# Editing an antibody Fv against a plasmid maintenance system killer protein

The target was a plasmid maintenance system killer protein from Pasteurellaceae. Its site was a largely helical surface bordered by loops, mixing charged, polar and hydrophobic side chains.

Target sequence: MIMHFACPDTKRFFNGERFVRFISCERLAIRKLQQLNAATSLEFLTKLPNNKLETTLYNHVSYYNLKINEQWSLLFLWDHNSPTDVKLVDMKEV

Starting Fv: VH: EVQLVQSGAEVKKPGSSVKVSCKASGGTFSDSAISWVRQAPGQGLEWMGGINLFIEIINYAQKFQGRVTITADESTSTAYMELSSLRSEDTAVYYCARRIVDYFGRPDAQTSWGQGTLVTVSS VL: NFMLTQPHSVSESPGKTVTISCTRSSGSISSSDVYWYQQRPGSAPTTVIYRNNKRPSGVPDRFSGSIDSSSNSASLTISGLKTEDEADYYCQSADPNNLISVFGGGTKLTVL

Folding the sequences together gives this model.
Amino acid sequence: MIMHFACPDTKRFFNGERFVRFISCERLAIRKLQQLNAATSLEFLTKLPNNKLETTLYNHVSYYNLKINEQWSLLFLWDHNSPTDVKLVDMKEV
Amino acid sequence: EVQLVQSGAEVKKPGSSVKVSCKASGGTFSDSAISWVRQAPGQGLEWMGGINLFIEIINYAQKFQGRVTITADESTSTAYMELSSLRSEDTAVYYCARRIVDYFGRPDAQTSWGQGTLVTVSS
Amino acid sequence: NFMLTQPHSVSESPGKTVTISCTRSSGSISSSDVYWYQQRPGSAPTTVIYRNNKRPSGVPDRFSGSIDSSSNSASLTISGLKTEDEADYYCQSADPNNLISVFGGGTKLTVL
């Protein structure tokens, strides 16, 4: 279960609010967020179809990176069997 | 209109396997959360496992872990449950149950039930 | 994991009101949605309440559902009891991920 989000917009999006800036990735981002919320281990995520778990340097911190498409990624940290600091990020702005 | 039609009754010997089908109509099949539930004679409802086709996750009740396999075929809109290493206490009516999920992958509708499939395990 | 506890049986006279309880053993009853099913002998279950308090089309408004966080329980209330309401009733709760589901043990309703 996701413990907390790094971004208010990502939290509101996860809870059902639609955002114009997320429209291009909306359906796949929702799927990945729900998979992340269901995860009890990082291994769980790597066993799901079409998931590649990578790392990305973001603001001098090494985040796990779950790619949505060529533009968007889901970045998060992992603490005590839970995703933390979860954010939906436009990788063109990184 | 959501409808679930299950395969017919089966008689099985101990140690064998059974595979029950559940054909869904109505709504988009890939927007389904499908559960398998059994009911032994004179007993209550017992959840065996489920598949969420939108988020692509499968989970099994601990009691059935290792004996039950749940699959789905999107081309035929059909879910399957296979139970192996059958014993006499596996004699039950097996139900599939479906909820259609909303845009965010959450069940937002009533549960629709299949008609049930009687599986009898006897020597 | 958690259990849902229902009374084994309840009875009441036609025209009266009955309430069937469904108590959750651990974690909050409010962390998931509660469903109620009616099952008549020889038939598949049918939904009478979904998402705590909603009625499917065709279910009479004398059926109602509620949640009580202080007792960590859900309730099915049937008012104006009819002999046709005589059936087994099951509550169901799922965790927030909708992958793990728990049924109550069931309640036999007799209308005398």

All structures and binding outcomes here were computed predictions, and none was measured. Binder residues carry H: (heavy chain) or L: (light chain), and target residues have no prefix. Numbering runs sequentially along each chain and follows no antibody scheme.

The starting Fv met the target mainly through CDR-H2 and CDR-H3, around E26, R27, I30, R31 and Q34.

## Step 1: L:S101A

L:S101, a CDR-L3 serine with no lasting target contact, became alanine. Summary for L:S101A: a neutral change in predicted binding. The alanine also stayed clear of the target, so the hydroxyl seemed dispensable. The edit was not kept.

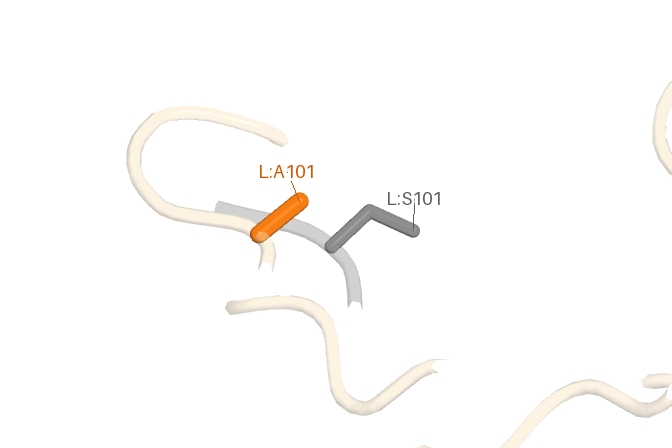
L:S101A, with the old side chain gray and the new one orange; target residues, blue in close-ups, were too distant to draw. Only one of the repeated predictions is pictured each time, with dashes for its possible hydrogen bonds; only those that persist from model to model count as bonds in the text.

## Step 2: L:N53D

This edit put a negative charge on CDR-L2, where L:N53 had no regular target partner. L:N53D — predicted call: no difference. The aspartate found no partner either, which probably left its charge with little to act on. The starting design stayed.

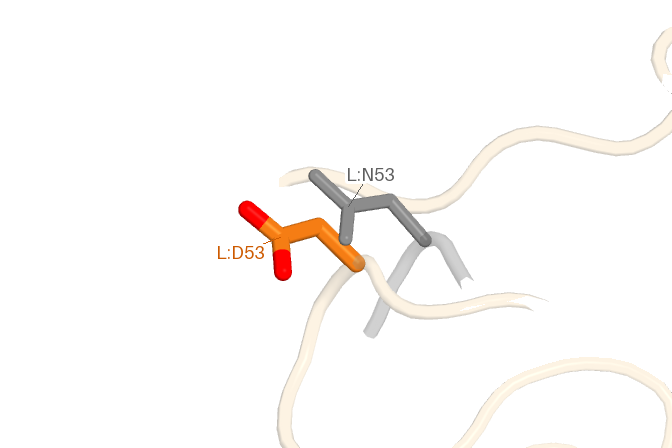
L:N53D, with no target residue near enough to show.

## Step 3: H:F54P, H:I57L and H:D102K

In CDR-H2, H:F54 lay against R27, I30 and R31, with a backbone hydrogen bond to R31, and H:I57 rested on F44. H:D102 in CDR-H3 grazed R27. The combined H:F54P, H:I57L and H:D102K edits severely compromised predicted affinity and were dropped.

The variant could not be placed reliably on the target. Proline removes the aromatic ring and constrains the backbone, while lysine could repel R27, but no single edit could be blamed.

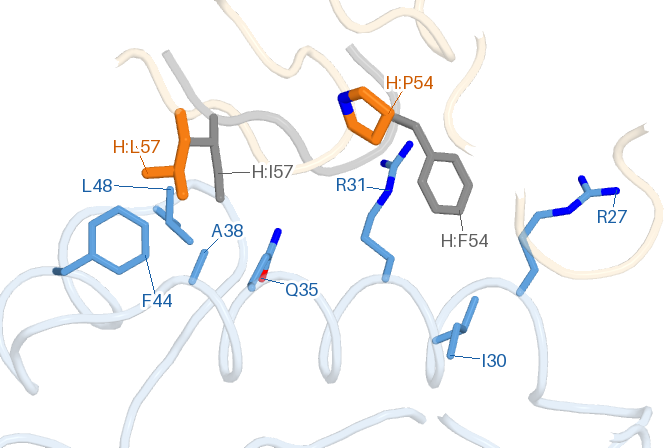
H:I57L and H:F54P, with target residues including R27, I30, R31 and F44.

## Step 4: H:F54Y

This edit added a hydroxyl to the H:F54 ring, which sat against R27, I30 and R31. It seemed that H:F54Y, placed in the best design so far, was unfavorable to predicted binding.

No dependable binding geometry emerged to explain this. One possibility is that the ring's surroundings offered neither room nor a hydrogen-bond partner for the hydroxyl. Phenylalanine stayed.

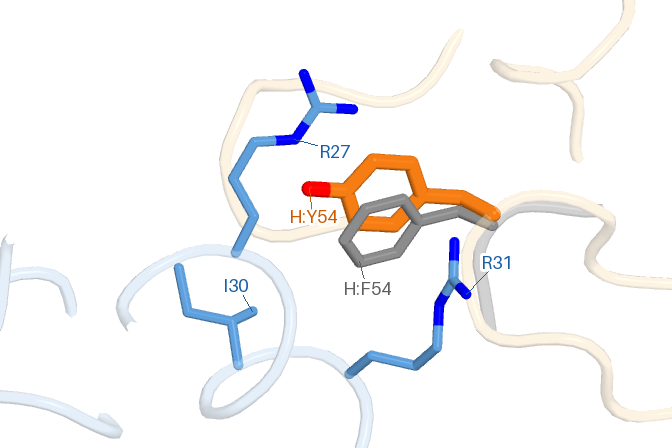
H:F54Y beside target residues R27, I30 and R31.

## Step 5: H:E56Y

Tyrosine replaced H:E56, the CDR-H2 glutamate that formed a salt bridge with R31. Carrying H:E56Y, the binder was about unchanged in predicted binding relative to the best design so far.

The tyrosine leaned on R31 and P49. Aromatic rings pair well with arginine and proline, so this packing may have offset the lost charge pair. The edit was not adopted.

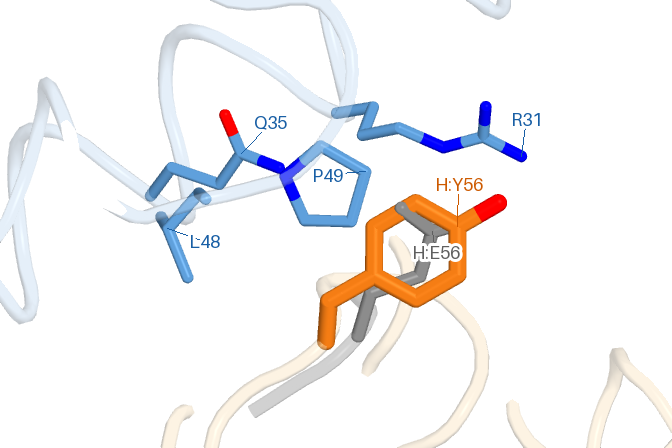
H:E56Y with target residues R31, Q35, L48 and P49.

## Step 6: H:Y103E, H:R106H and L:N97T

In CDR-H3, H:Y103 lay against E26 and I30, hydrogen-bonded to E26 and made a backbone hydrogen bond with R27. H:R106 hydrogen-bonded to the F14 backbone, and L:N97 in CDR-L3 to N37. Summary for H:Y103E, H:R106H and L:N97T: a large predicted setback.

The binder's position became uncertain. A glutamate near E26 could have been repelled, though the other edits also altered hydrogen-bonding groups. All three were discarded.

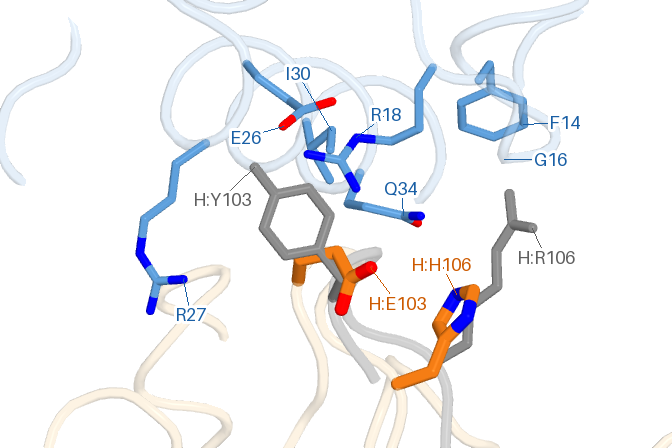
H:Y103E and H:R106H, with target residues including F14, E26, R27 and I30.

## Step 7: H:T111A

Alanine replaced H:T111, which belonged to CDR-H3 but did not consistently reach the target. H:T111A — predicted call: no difference. The alanine was likewise uninvolved, suggesting that the interface did not depend on this threonine. The edit was left out.

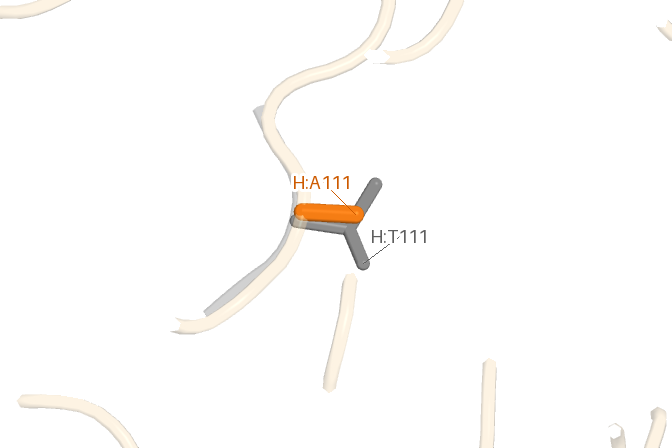
H:T111A, with no target residue within drawing distance.

## Step 8: L:D95Q

Neutral glutamine replaced L:D95, a CDR-L3 aspartate without a stable target contact. The L:D95Q edit boosted predicted affinity for the target and was carried forward.

The glutamine made no stable contact either, so the contacts did not explain the gain. Removing the charge may have affected the loop's shape or electrostatics.

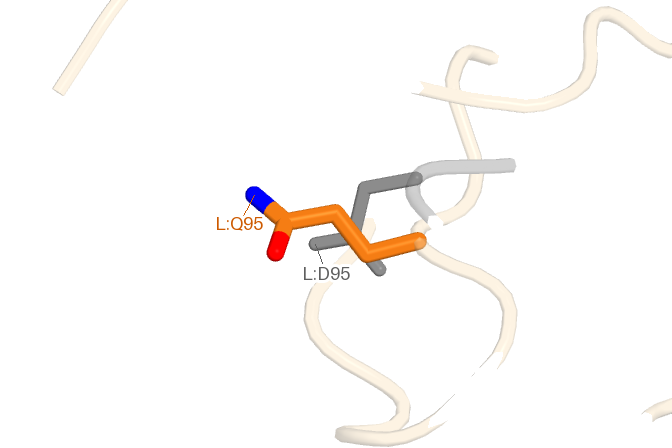
L:D95Q, with the target too far away to appear.

## Step 9: H:E56G

This edit removed the H:E56 side chain, which now both rested on R31 and formed a salt bridge with it. It seemed that H:E56G, placed in the best design so far, was unfavorable to modelled binding.

Glycine only brushed L48, although H:F54 gained packing against R31. Since tyrosine had been tolerated, lost bulk or a looser backbone was a likelier cause than lost charge alone. Glutamate stayed.

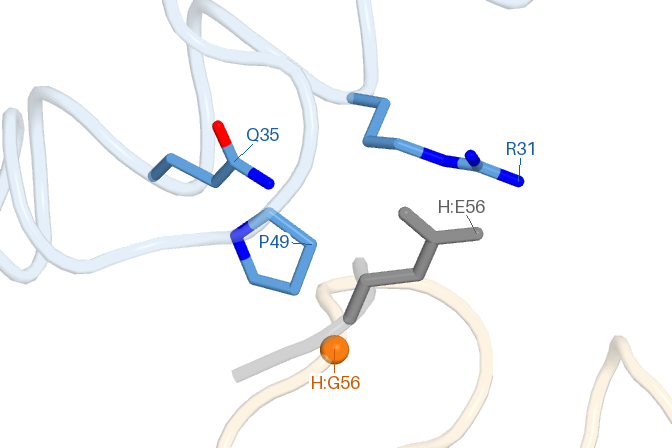
H:E56G near target residues R31, Q35 and P49.

## Step 10: H:Y103L

Leucine replaced H:Y103, which lay across R18, E26, R27 and I30 and retained its hydrogen bonds with E26 and R27. Carrying H:Y103L, the binder was impaired in predicted binding relative to the best design so far.

Leucine still touched R18, E26 and R27 but lost I30 and the hydrogen bonds, and H:R106 let go of F14. New packing of H:F54 against R31 and H:F104 against F13 apparently could not replace the ring's reach. Tyrosine stayed.

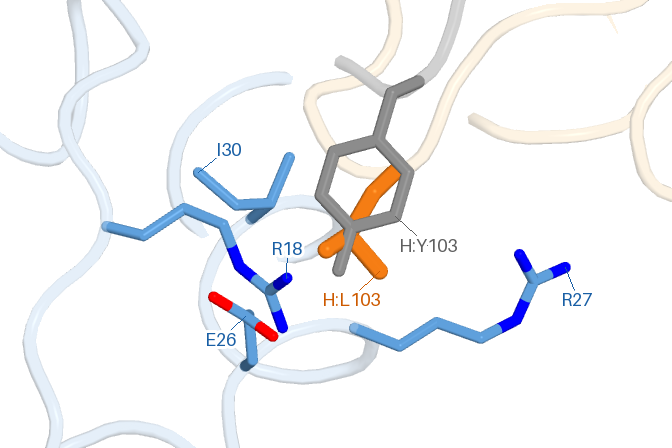
H:Y103L among target residues R18, E26, R27 and I30.

## Step 11: H:I58T, H:P107G and L:A94S

H:I58 in CDR-H2 skimmed F44, while H:P107 in CDR-H3 and L:A94 in CDR-L3 had no persistent target contact. Summary for H:I58T, H:P107G and L:A94S: a predicted improvement. All three were carried forward.

None of the new residues engaged the target, but the interface shifted. H:F54 gained packing with R31, H:Y103 with Q34 and H:F104 with F13. H:E56 lost its packing and salt bridge with R31, and H:Y103 its hydrogen bond to E26. The loops may have settled so as to seat the aromatic rings better, though no edit could be credited individually.

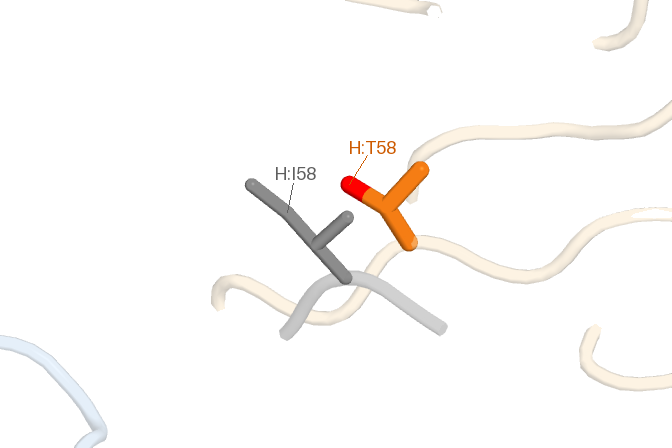
H:I58T, with no target residue close enough to include.

## Step 12: H:S30Y, H:D31N and H:I55F

In CDR-H1, H:S30 grazed R27 and H:D31 formed a salt bridge with it. H:I55 in CDR-H2 sat against Q34, with a backbone hydrogen bond to Q35. Together, H:S30Y, H:D31N and H:I55F severely compromised predicted affinity and were dropped.

No trustworthy placement was found. Neutralizing the partner of R27 and crowding in two rings were both plausible causes, which this step could not separate.

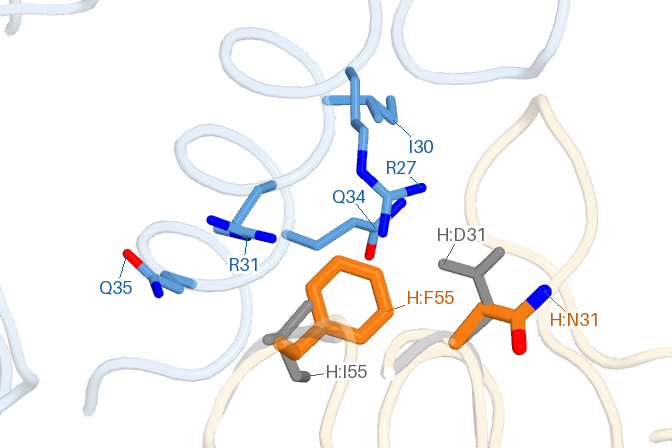
H:I55F and H:D31N, laid onto the earlier design's pose, with target residues R27, I30, R31, Q34 and Q35.

## Step 13: H:I57Y

The larger tyrosine replaced H:I57, which rested on F44. It seemed that H:I57Y, placed in the best design so far, was unfavorable to predicted binding.

Tyrosine reached both F44 and L48, and H:I55 gained packing against Q35, so the contacts did not explain the decline. This hydrophobic patch may suit a compact nonpolar side chain better than a ring with a polar tip. Isoleucine stayed.

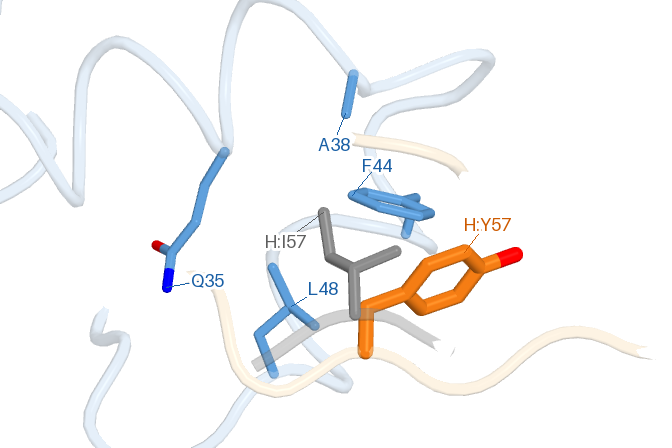
H:I57Y with target residues Q35, A38, F44 and L48.

## Step 14: H:F104A

This edit removed the ring of H:F104 in CDR-H3, which nestled among F13, G16, E17, R18, E26 and I30. Carrying H:F104A, the binder was impaired in computed binding relative to the best design so far.

Alanine made only a backbone hydrogen bond to Q34, and H:Y103 lost its packing there. A methyl group probably could not fill the space the ring had occupied. The edit was rejected.

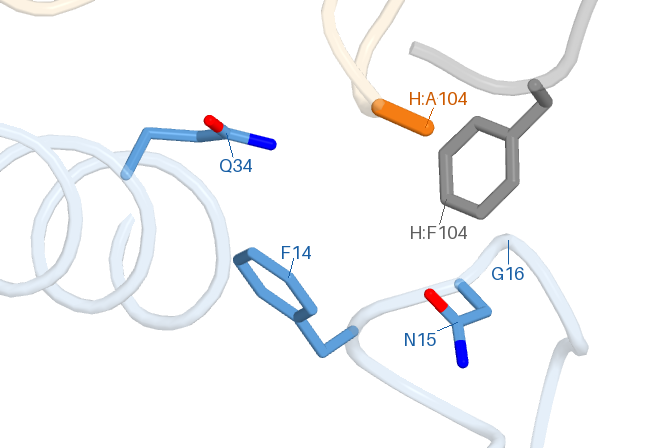
H:F104A, with the old binder laid onto the new pose, near target residues F14, N15, G16 and Q34.

## Step 15: L:S32G

Glycine replaced L:S32, a CDR-L1 serine with no sustained target contact. Summary for L:S32G: a neutral change in predicted binding. Glycine also remained off the interface, and although L:L99 gained a contact with A38, this brought no evident benefit. The edit was not retained.

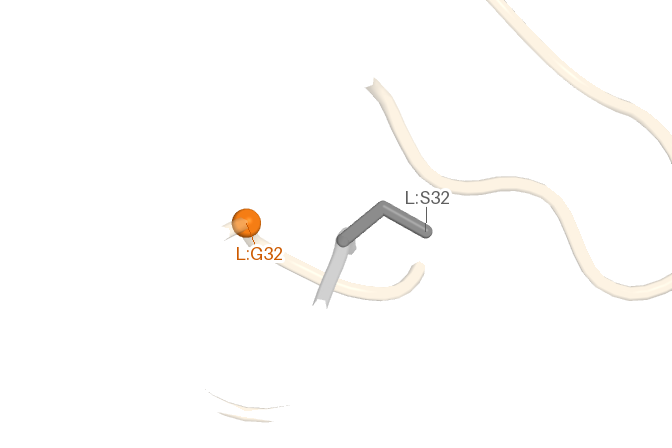
L:S32G, with no target residue near enough to draw.

## Step 16: H:S30D, H:I55L and H:F104Y

H:S30 lightly touched R27, H:I55 met Q34 and Q35, and H:F104 lay among F13, G16, E17, R18, E26 and I30. H:S30D, H:I55L and H:F104Y — predicted call: far worse.

Aspartate and leucine reproduced their predecessors' contacts, whereas tyrosine kept only I30. That pointed to a poorly accommodated hydroxyl, although H:F104Y was never tried alone. None of these edits was kept.

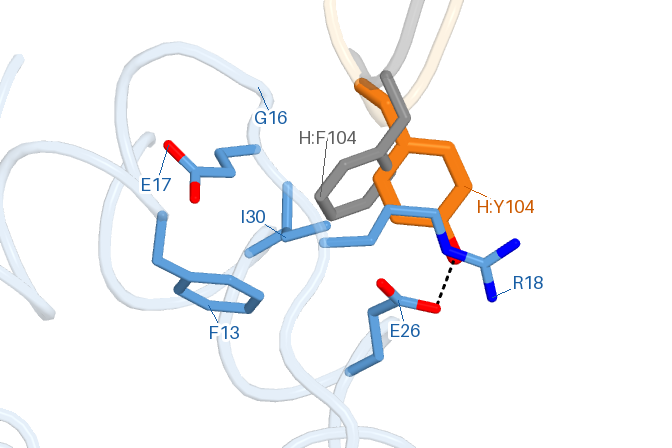
H:F104Y with target residues F13, G16, E17, R18, E26 and I30.

## Step 17: L:N97D

Aspartate replaced L:N97, which by now hydrogen-bonded to Q34 instead of N37. The L:N97D edit spared predicted affinity for the target. Aspartate held no regular contact, suggesting that the shifting hydrogen bond had contributed little. The best design so far stayed as it was.

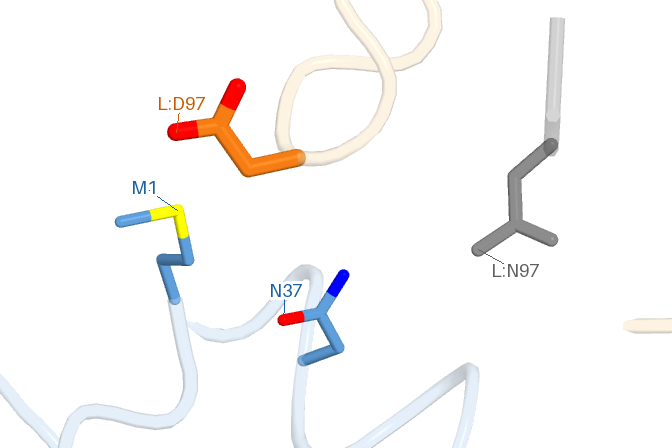
L:N97D, with the old binder laid onto the new pose, near target residues M1 and N37.

## Step 18: H:G105R

Arginine replaced H:G105, a CDR-H3 glycine with no firm target contact. It seemed that H:G105R, placed in the best design so far, was favorable to predicted binding, and it was kept.

The arginine itself found no lasting partner, but H:I55 gained packing with R31, L:P96 with M1 and L:L99 with A38. The benefit was probably indirect, perhaps because replacing glycine restricted the loop and adjusted how the Fv sat.

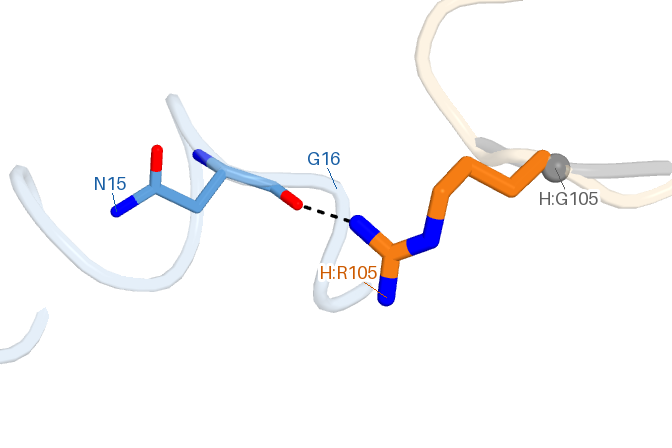
H:G105R near target residues N15 and G16.

## The design with H:I58T, H:G105R, H:P107G, L:A94S and L:D95Q

The design from step 18 was the best overall, with far better predicted binding than the start and a confidently modelled interface.

Final Fv: VH: EVQLVQSGAEVKKPGSSVKVSCKASGGTFSDSAISWVRQAPGQGLEWMGGINLFIEITNYAQKFQGRVTITADESTSTAYMELSSLRSEDTAVYYCARRIVDYFRRGDAQTSWGQGTLVTVSS VL: NFMLTQPHSVSESPGKTVTISCTRSSGSISSSDVYWYQQRPGSAPTTVIYRNNKRPSGVPDRFSGSIDSSSNSASLTISGLKTEDEADYYCQSSQPNNLISVFGGGTKLTVL

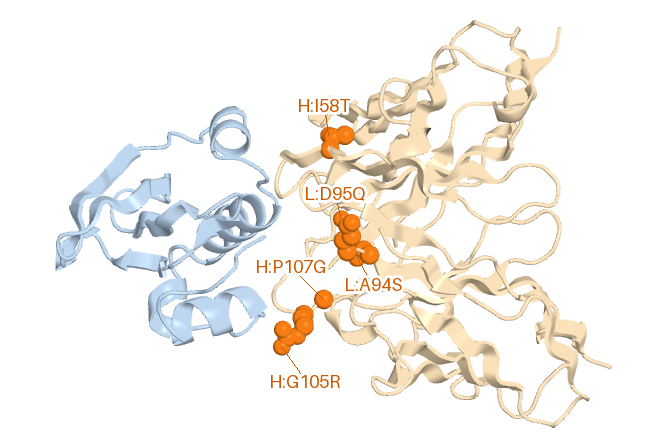
The final complex, with the target pale blue, the binder pale orange and side chains that differ from the start as orange spheres.

## What the predictions favored

The predictions favored an aromatic core around I30, formed by H:F54, H:Y103 and H:F104. Phenylalanine was preferred to tyrosine at H:F54, beside R27 and R31, and tyrosine to leucine at H:Y103. H:F104 needed more than alanine to span F13, G16, R18 and E26.

Around that core, the best design kept acidic H:D31 opposite R27, aliphatic H:I55 at R31 and Q35, and compact, nonpolar H:I57 against F44 and L48. H:E56, finally beside P49, had accepted tyrosine but not glycine. L:P96 and L:L99 added nonpolar contacts with M1 and A38.

Every predicted gain came from new residues that did not themselves hold the target, which favored preserving the core and varying nearby loop positions. The edits to avoid were those that removed core rings, added a hydroxyl to H:F54 or possibly H:F104, put tyrosine at H:I57, or replaced several well-engaged residues at once.